Mutational Analysis of an Antibody Fv Against an ABM Domain Protein

The surface covered by this antibody Fv lay across two helices of an ABM domain-containing protein from Actinomycetota, together with neighbouring loops and a strand. It combined a hydrophobic patch with several charged side chains, most of them acidic.

Target sequence: MHAVVFQVDLKEGQEEKQVREELDQLIGFVETLPGFVRGTWVNDGRRGLSLVFFESEEAARNVAAGASMPPDSTVTLRSVDVYEVWGEAPR

Starting Fv: VH: QVQLLESGGKLVKPGGSLRLSCAASGFKFEDVAMIWIRQAPGKGLEWISYINFNGSDIIYADSLMGRFTISRDNAKNSLYLQMNSLRTEDTAVYYCARYVLVFDYRRGLWYETYHWGQGTLVTVSS VL: DIVMTQSPLSLPVTPGEPASISCRSSQSLLNSNGNNDLEWYLQKPGQSPQLLIYLASNRASGVPDRFSGSGSGTDFTLKISRVEAEDAGVYYCMQDLQLPLTFGGGTKVEIK

Modelled complex:
């Protein structure tokens, strides 16, 4: 199992409501991607980070290679990186 | 900027060998599958070969009859096609292409496609 | 291998008139997501092929709305509502359902 790590910056002048609405739309789309397992999206009000897990390295790399944001998005995509999952601790 | 630049096409005699290169930039080359496609002068398009992101899965068109070898060097962002026992019917423009998973999350659509290079001409003639 | 059959092979068109190109596959192109893995490309003279239509009916970015794709399963059509001089070239359909990738034989659109 591999994770794609996305890092974003929130653009200036964006209302939190608009940012959250765009994120909800993005999450709904990400759930449809080939090999999707689960994801976690976190944000501190200036920067966002997400871990999105995929069944295979190939699925993760295909997603990472295709990732982009529209020019009018509320965020700027700073990086997209693929990691192998080395461990997980369930609740 | 995403770029794919093929090189190495030239005039060779039948029975000869030639190695084509495809230099990639503007994306993480090690993340994507690559293909070769060719087009004989005045003819249609023919898929030649596929190689996945790490080279563990390679597929050739049956028409090549084992004469061509695809390879990649991810450290050099380069794709290769070694062509042996060349024939006049191998005369073509050779394109490399990268696999792309394209997203449009606002429309809820994603699709698979290929981004093509500029091509390099191989001429096999006496 | 999936055989792609295109017609017509040559299509002379007067500027401003419509054009229609047919593509037929030897088996269904419907994928497991319910979409048809059929693309249309235009190759202008001296250039590499450019994507026009993906998933049978969706225009790629920057493609004018005079281009439309339709069809499902094994029968597909590309239409140009009003042909312009810049539309001249060879049009190809391609299936991306399985390897080997296969292309139609091409339709040469010529402006009269």
């Amino acid at each position: 199992m591999h994770a794609v790590v996305f890092q974003v910056d929130l653009k200036e002048g964006q209302e939190e409501k608009q940012v959250r609405e765009e994120l909800d739309q993005l999450i709904g789309f990400v759930e449809t991607l080939p090999g999707f397992v689960r994801g976690t999206w976190v944000n501190d009000g200036r920067r966002g980070l997400s871990l999105v897990f995929f069944e295979s390295e190939e699925a993760a790399r295909n997603v990472a290679a295709g990732a982009s944001m529209p020019p009018d998005s509320t965020v700027t995509l700073r990086s997209v990186d693929v990691y192998e999952v080395w461990g997980e601790a369930p609740r | 900027q995403v770029q794919l630049l093929e090189s190495g096409g030239k005039l060779v005699k039948p029975g000869g060998s030639l190695r084509l290169s495809c230099a990639a930039s503007g994306f993480k080359f090690e993340d994507v599958a690559m293909i070769w496609i060719r087009q004989a002068p005045g003819k249609g398009l023919e898929w030649i070969s596929y190689i996945n992101f790490n080279g563990s899965d390679i597929i050739y068109a049956d028409s090549l009859m084992g004469r061509f070898t695809i390879s990649r060097d991810n450290a050099k962002n380069s794709l290769y096609l070694q062509m042996n026992s060349l024939r006049t019917e191998d005369t073509a423009v050779y394109y490399c292409a990268r696999y792309v998973l394209v997203f449009d999350y606002r429309r809820g659509l994603w699709y698979e496609t290929y981004h093509w290079g500029q091509g390099t001409l191989v001429t096999v003639s006496s | 291998d999936i055989v792609m059959t295109q017609s017509p092979l040559s299509l002379p068109v007067t500027p401003g008139e419509p054009a229609s190109i047919s593509c037929r596959s030897s088996q269904s192109l419907l994928n497991s997501n319910g979409n048809n893995d059929l693309e249309w490309y235009l190759q202008k003279p001296g250039q590499s092929p450019q994507l026009l239509i993906y998933l049978a009916s969706n225009r790629a970015s920057g493609v004018p709305d005079r281009f439309s794709g339709s069809g499902s399963g094994t029968d597909f059509t590309l239409k140009i509502s009003r042909v312009e001089a810049e539309d001249a070239g060879v049009y190809y359909c391609m299936q991306d359902l399985q390897l080997p990738l296969t292309f139609g034989g091409g339709t040469k659109v010529e402006i009269k």

Every effect on binding was judged from a predicted interface, so structures and outcomes alike were computed rather than measured. Numbering is sequential along each chain; binder residues are marked VH or VL, and unmarked residues belong to the target. Each mutant was made from, and compared with, the best design so far, called the template.

Mutant 1. Swapping in VH F103V and VL N36S left the Fv a weaker predicted binder. In CDR-H3, the phenylalanine had lain against F29, L33, V63, G66 and A67, whereas valine reached only F29. The VL position made no lasting contact in either form. Lost hydrophobic packing was a plausible cause in this setting, although the mutations were not separated.

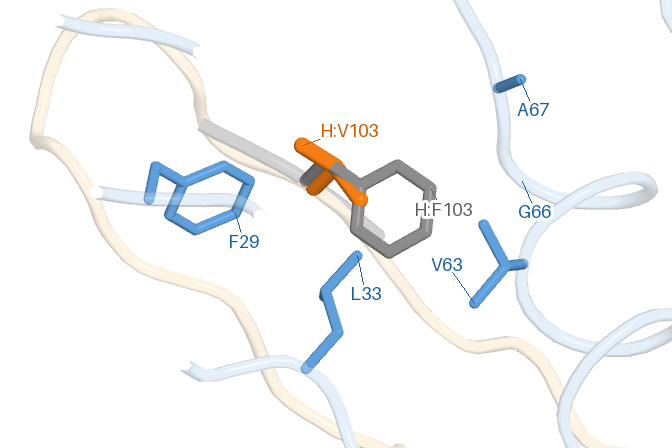
VH F103V near F29, L33 and V63, with the old side chain gray, the new one orange and target residues blue. The close-ups each come from a single predicted structure, whose polar contacts are dashed; only those that persist from model to model count as bonds in the text.

Mutant 2. With VH Y50L and VH Y105N, the Fv was predicted to bind far more loosely. VH Y105, in CDR-H3, had hydrogen-bonded to E22 and nestled among Q25, L26, F29, M69 and P70, while VH Y50 only grazed E58. The mutant could not be placed reliably on the target, probably because a small amide could not replace the ring.

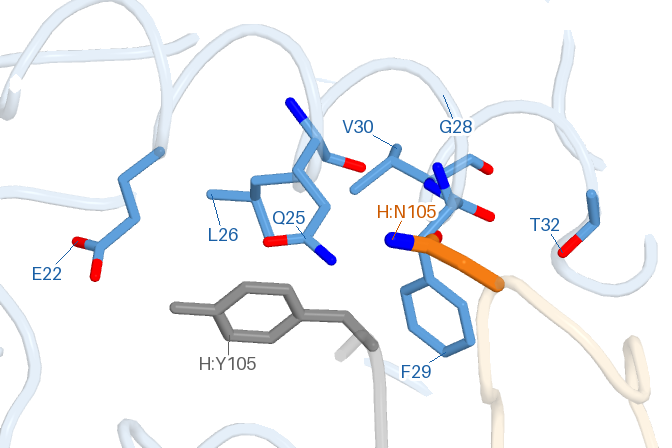
VH Y105N laid onto the template's pose, near E22, Q25, L26 and F29.

Mutant 3. When VH L101E and VH Y105V were made, expected binding was much poorer, and no dependable pose emerged. Glutamate put a charge where the CDR-H3 leucine had rested on N62 and V63. Valine, though hydrophobic, lacked the tyrosine's reach and hydroxyl. Either change could have been responsible.

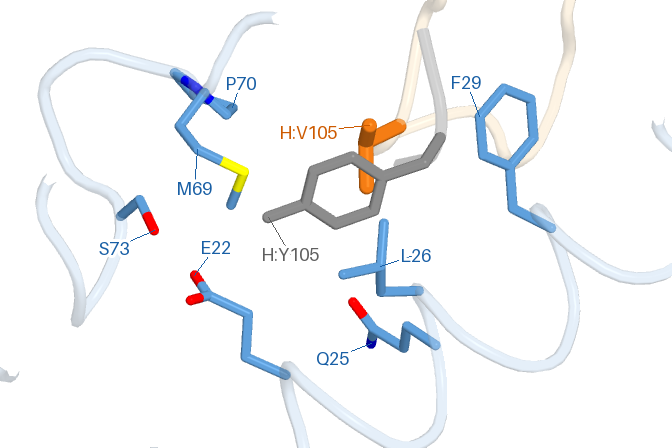
VH Y105V with E22, L26, F29, M69 and P70.

Mutant 4. Introducing VH D31E and VH F53Q gave a weaker predicted binder. The CDR-H1 aspartate had formed a salt bridge with R61, and the CDR-H2 phenylalanine had covered E57, E58 and R61. A longer acid and a missing ring may have spoiled this fit, but the new placement was uncertain.

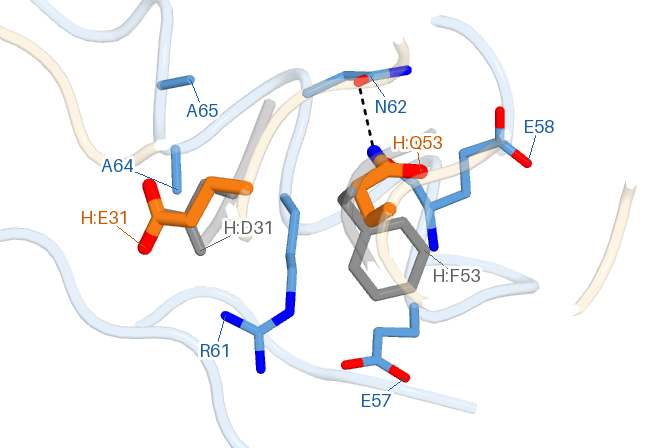
VH D31E and VH F53Q beside E57, E58 and R61.

Mutant 5. Carrying VH F53Y and VH R106K, the Fv bound more loosely in the prediction. Tyrosine kept the ring's packing and added a hydrogen bond to E57. Lysine, in CDR-H3, kept the salt bridge to D72 but lost the one to E22, the backbone hydrogen bond to Q25 and contact with P70. Those losses apparently outweighed the gain; arginine's broad guanidinium group is better shaped for spanning acids.

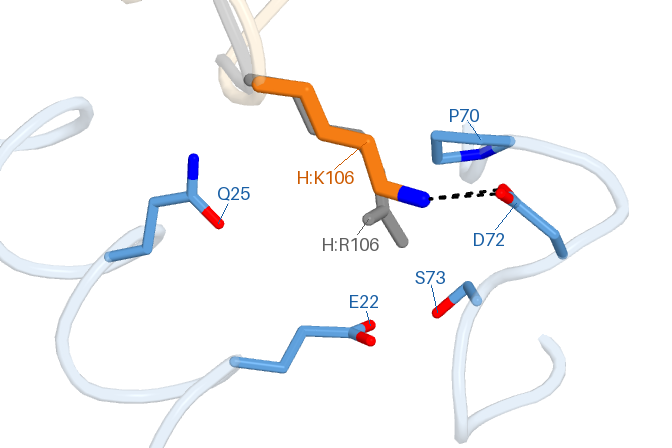
VH R106K with E22, Q25, P70 and D72.

Mutant 6. Once VH D31V and VH L109I were made, computed binding was far poorer, with no trustworthy pose. Valine could not pair with R61 as aspartate had. The CDR-H3 leucine had only brushed F29, but its replacement could not be excluded as a cause.

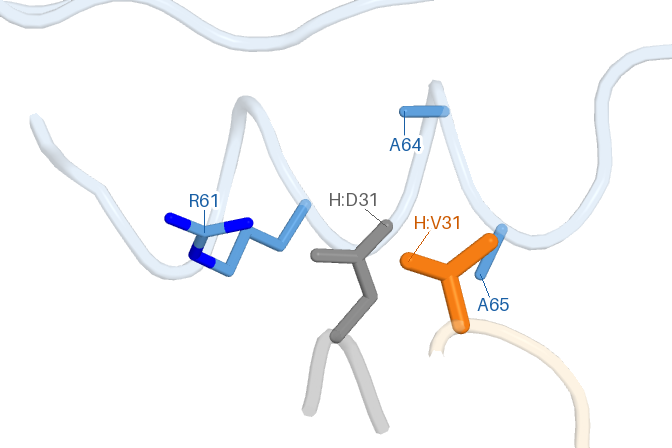
VH D31V near R61, A64 and A65.

Mutant 7. Swapping in VH Y99R and VH F103V left the Fv a far stronger predicted binder, and this became the template. Arginine gave up the tyrosine's contact with N62 and found no steady partner. Valine now touched F29, L33 and G66, and its backbone hydrogen-bonded to those of G66 and S68. VH L109 settled onto F29, while VH W110 left that residue and VH L101 left N62 and V63. Since the same valine made no such bonds in mutant 1, the arginine may have helped CDR-H3 to reseat.

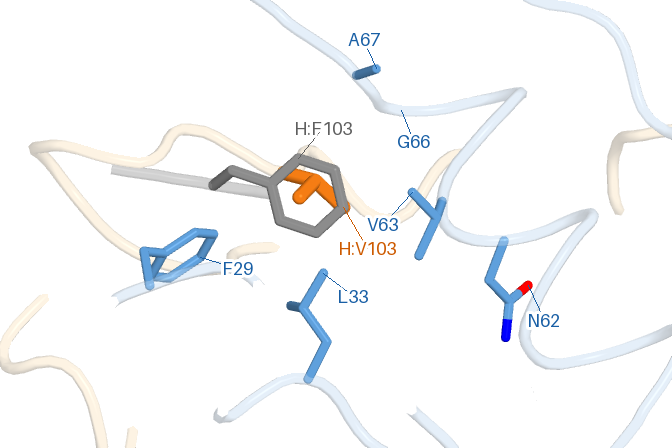
VH F103V with F29, L33, G66 and A67.

Mutant 8. With VH K28R and VH R106Y, the Fv was predicted to bind much more loosely. The CDR-H1 lysine had bonded to the backbone of V80 and paired with D81; arginine preserved its charge but altered its geometry. Tyrosine removed the charge facing E22 and D72, plausibly the greater loss, though the complex was too uncertain to tell.

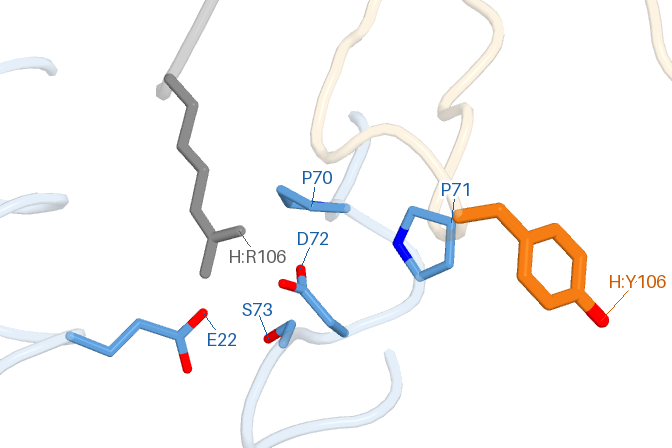
VH R106Y laid onto the template's pose, near E22, P70 and D72.

Mutant 9. When VH D104W and VH Y105M were made, expected binding was far poorer, and the pose was unresolved. Tryptophan added bulk where aspartate had skimmed F29, S68 and P70. Flexible methionine offered neither a flat ring nor a hydroxyl for E22, suggesting that hydrophobicity alone might be insufficient there.

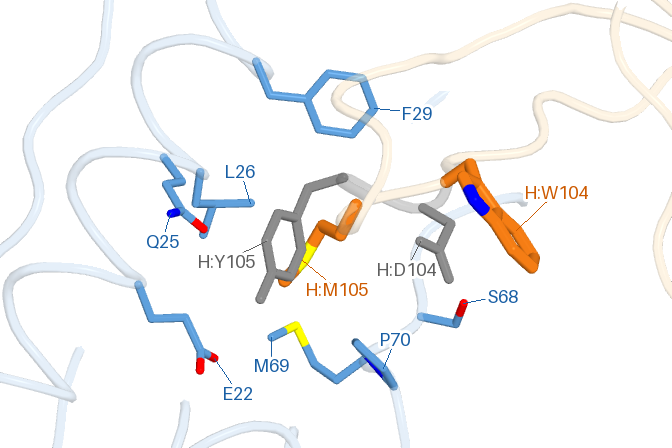
VH D104W and VH Y105M with E22, F29, S68 and P70.

Mutant 10. Introducing VH D31N and VH V32T gave a stronger predicted binder, and both were carried into the template. Asparagine exchanged the salt bridge with R61 for a hydrogen bond and packing, and retained contact with A65. Threonine, like valine, scarcely met A65. A charge opposite R61 thus seemed dispensable, although neither mutation could be credited alone.

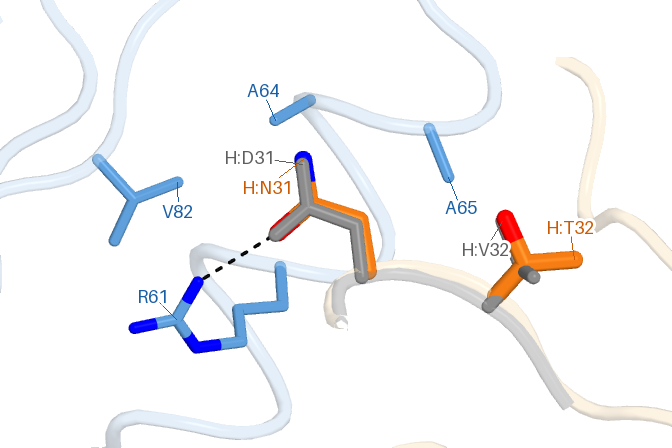
VH D31N and VH V32T beside R61, A64 and A65.

Mutant 11. Carrying VH E30D and VH L109I, the Fv bound far more loosely in the prediction. Either CDR-H1 acid only grazed R61. Leucine had packed against F29 and L33, but isoleucine merely brushed F29. VH V103 also lost L33 and its backbone bond to G66, and VH N52 lost a hydrogen bond to E58. VH L101 regained its earlier packing and VH R106 its bond to Q25. Branching nearer the backbone may have partly undone the loop's reseating.

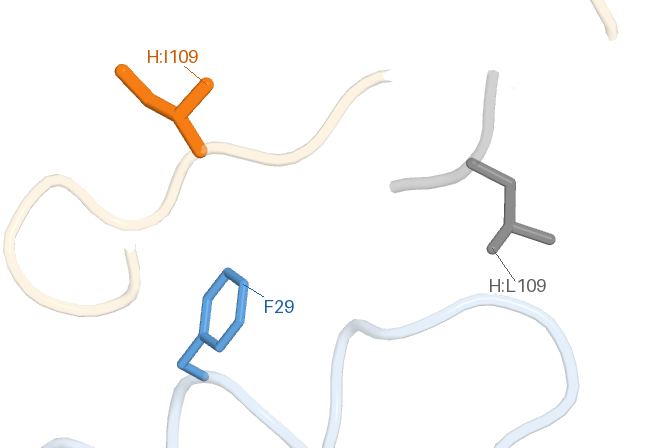
VH L109I beside F29, with the template laid onto the new pose.

Mutant 12. When VH G108Y and VH L109N were made, computed binding was much poorer. Tyrosine gained contact with G28 and F29, but polar asparagine hardly reached F29, and VH V103 and VH N52 suffered the same losses as in mutant 11. Renewed packing by VH L101 and VH W110 apparently could not compensate.

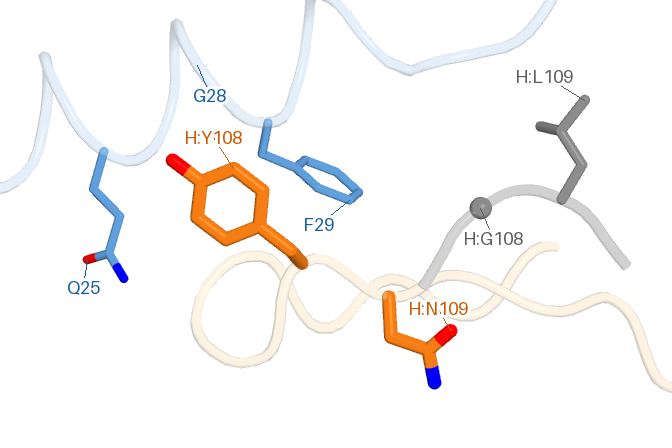
VH G108Y and VH L109N near G28 and F29, with the template laid onto the new pose.

Mutant 13. Swapping in VH R98H and VH Y105Q left a far weaker predicted binder with no reliable placement. The arginine had only marginal contact with A65. Glutamine could donate hydrogen bonds but could not reproduce the tyrosine's broad packing, which seemed the likelier problem.

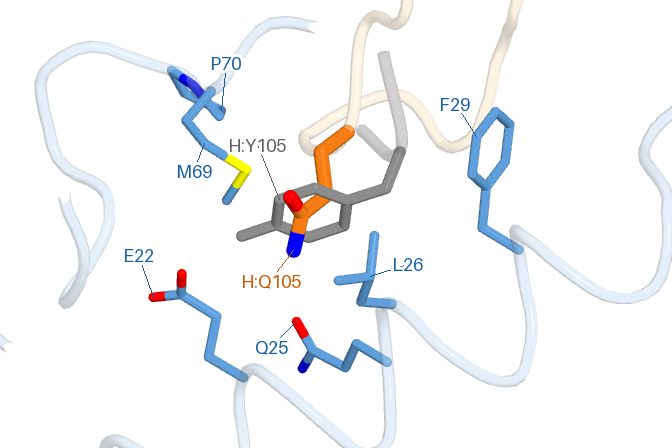
VH Y105Q with E22, L26, F29 and M69.

Mutant 14. With VH V100K and VH L109H, the Fv was predicted to bind much more loosely. Lysine lost the valine's slight contact with A65 and G66, and histidine only skimmed F29. Again VH L101 and VH W110 gained contacts as VH V103 and VH N52 lost them, suggesting that a polar ring could not hold the loop as leucine had.

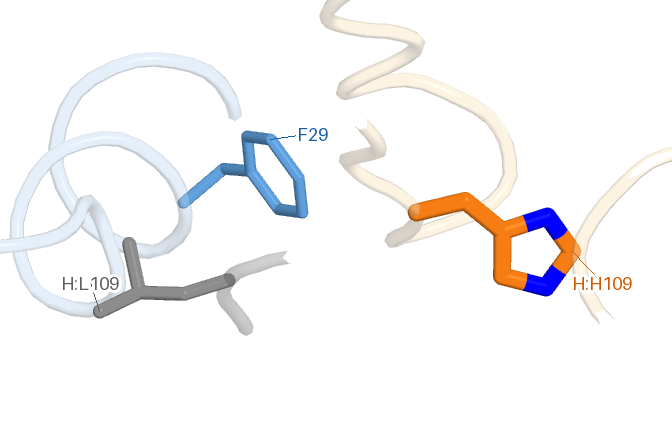
VH L109H beside F29, with the template laid onto the new pose.

Mutant 15. Once VH G108F and VH L109M were made, expected binding was far poorer. Phenylalanine lay against G28, F29 and T32, yet methionine scarcely met F29, and the wider shifts of mutant 14 recurred. Leucine's shape probably mattered beyond its hydrophobicity, although losing the glycine's flexibility may also have contributed.

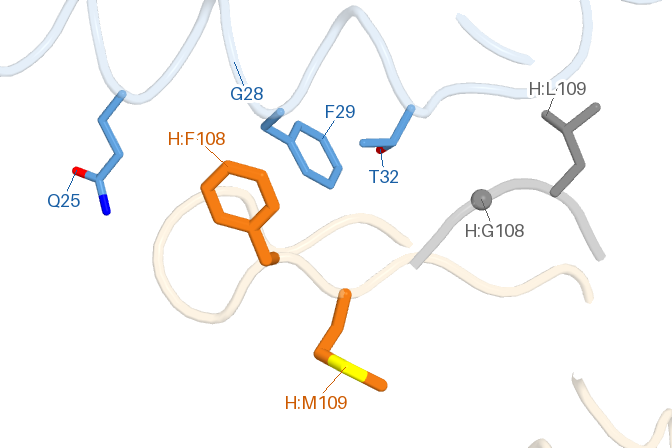
VH G108F and VH L109M near G28, F29 and T32, with the template laid onto the new pose.

Mutant 16. Introducing VH N31T and VH L109I gave a much weaker predicted binder. Both placed β-branched side chains at established contacts, the first with R61 and A65, the second with F29 and L33. Without a dependable pose, the contacts could not show which mattered more.

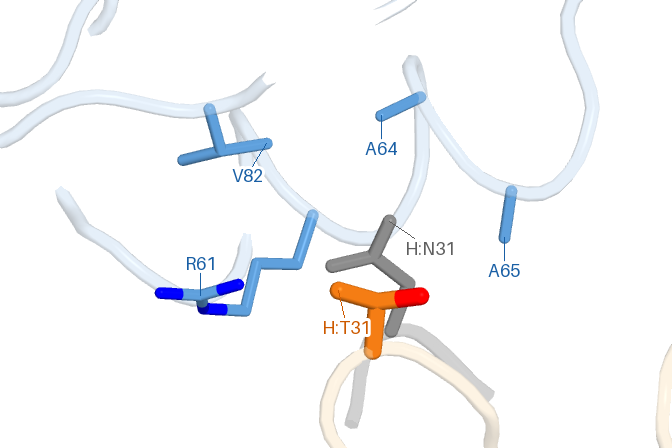
VH N31T laid onto the template's pose, near R61, A64 and A65.

The best design overall was mutant 10, which carried VH D31N, VH V32T, VH Y99R and VH F103V. Its interface was confidently modelled, and its predicted binding was far better than that of the starting Fv.

Final Fv: VH: QVQLLESGGKLVKPGGSLRLSCAASGFKFENTAMIWIRQAPGKGLEWISYINFNGSDIIYADSLMGRFTISRDNAKNSLYLQMNSLRTEDTAVYYCARRVLVVDYRRGLWYETYHWGQGTLVTVSS VL: DIVMTQSPLSLPVTPGEPASISCRSSQSLLNSNGNNDLEWYLQKPGQSPQLLIYLASNRASGVPDRFSGSGSGTDFTLKISRVEAEDAGVYYCMQDLQLPLTFGGGTKVEIK

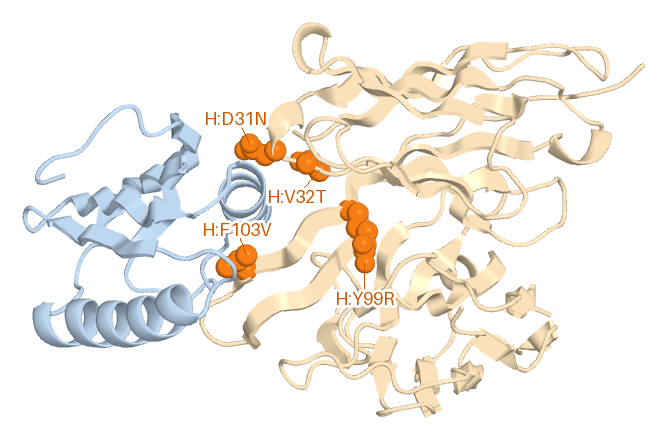
The final complex, with the target pale blue, the binder pale orange and side chains that differ from the start as orange spheres.

For this target, the predictions favored a CDR-H3 fitted closely around F29. That meant tyrosine at VH 105 for broad packing and a bond to E22, leucine at VH 109 against F29 and L33, and a small valine at VH 103, accompanied by VH R99, with its backbone bonded to G66 and S68. Around this core they favored arginine at VH 106 for E22 and D72, asparagine at VH 31 (alongside VH T32) for R61, an aromatic ring at VH 53, and retention of VH K28 and VH N52 for D81 and E58. The changes to avoid, each tested only in pairs, were replacing VH Y105 or VH R106, putting a β-branched residue at VH 31, and exchanging VH L109 even for a close chemical relative.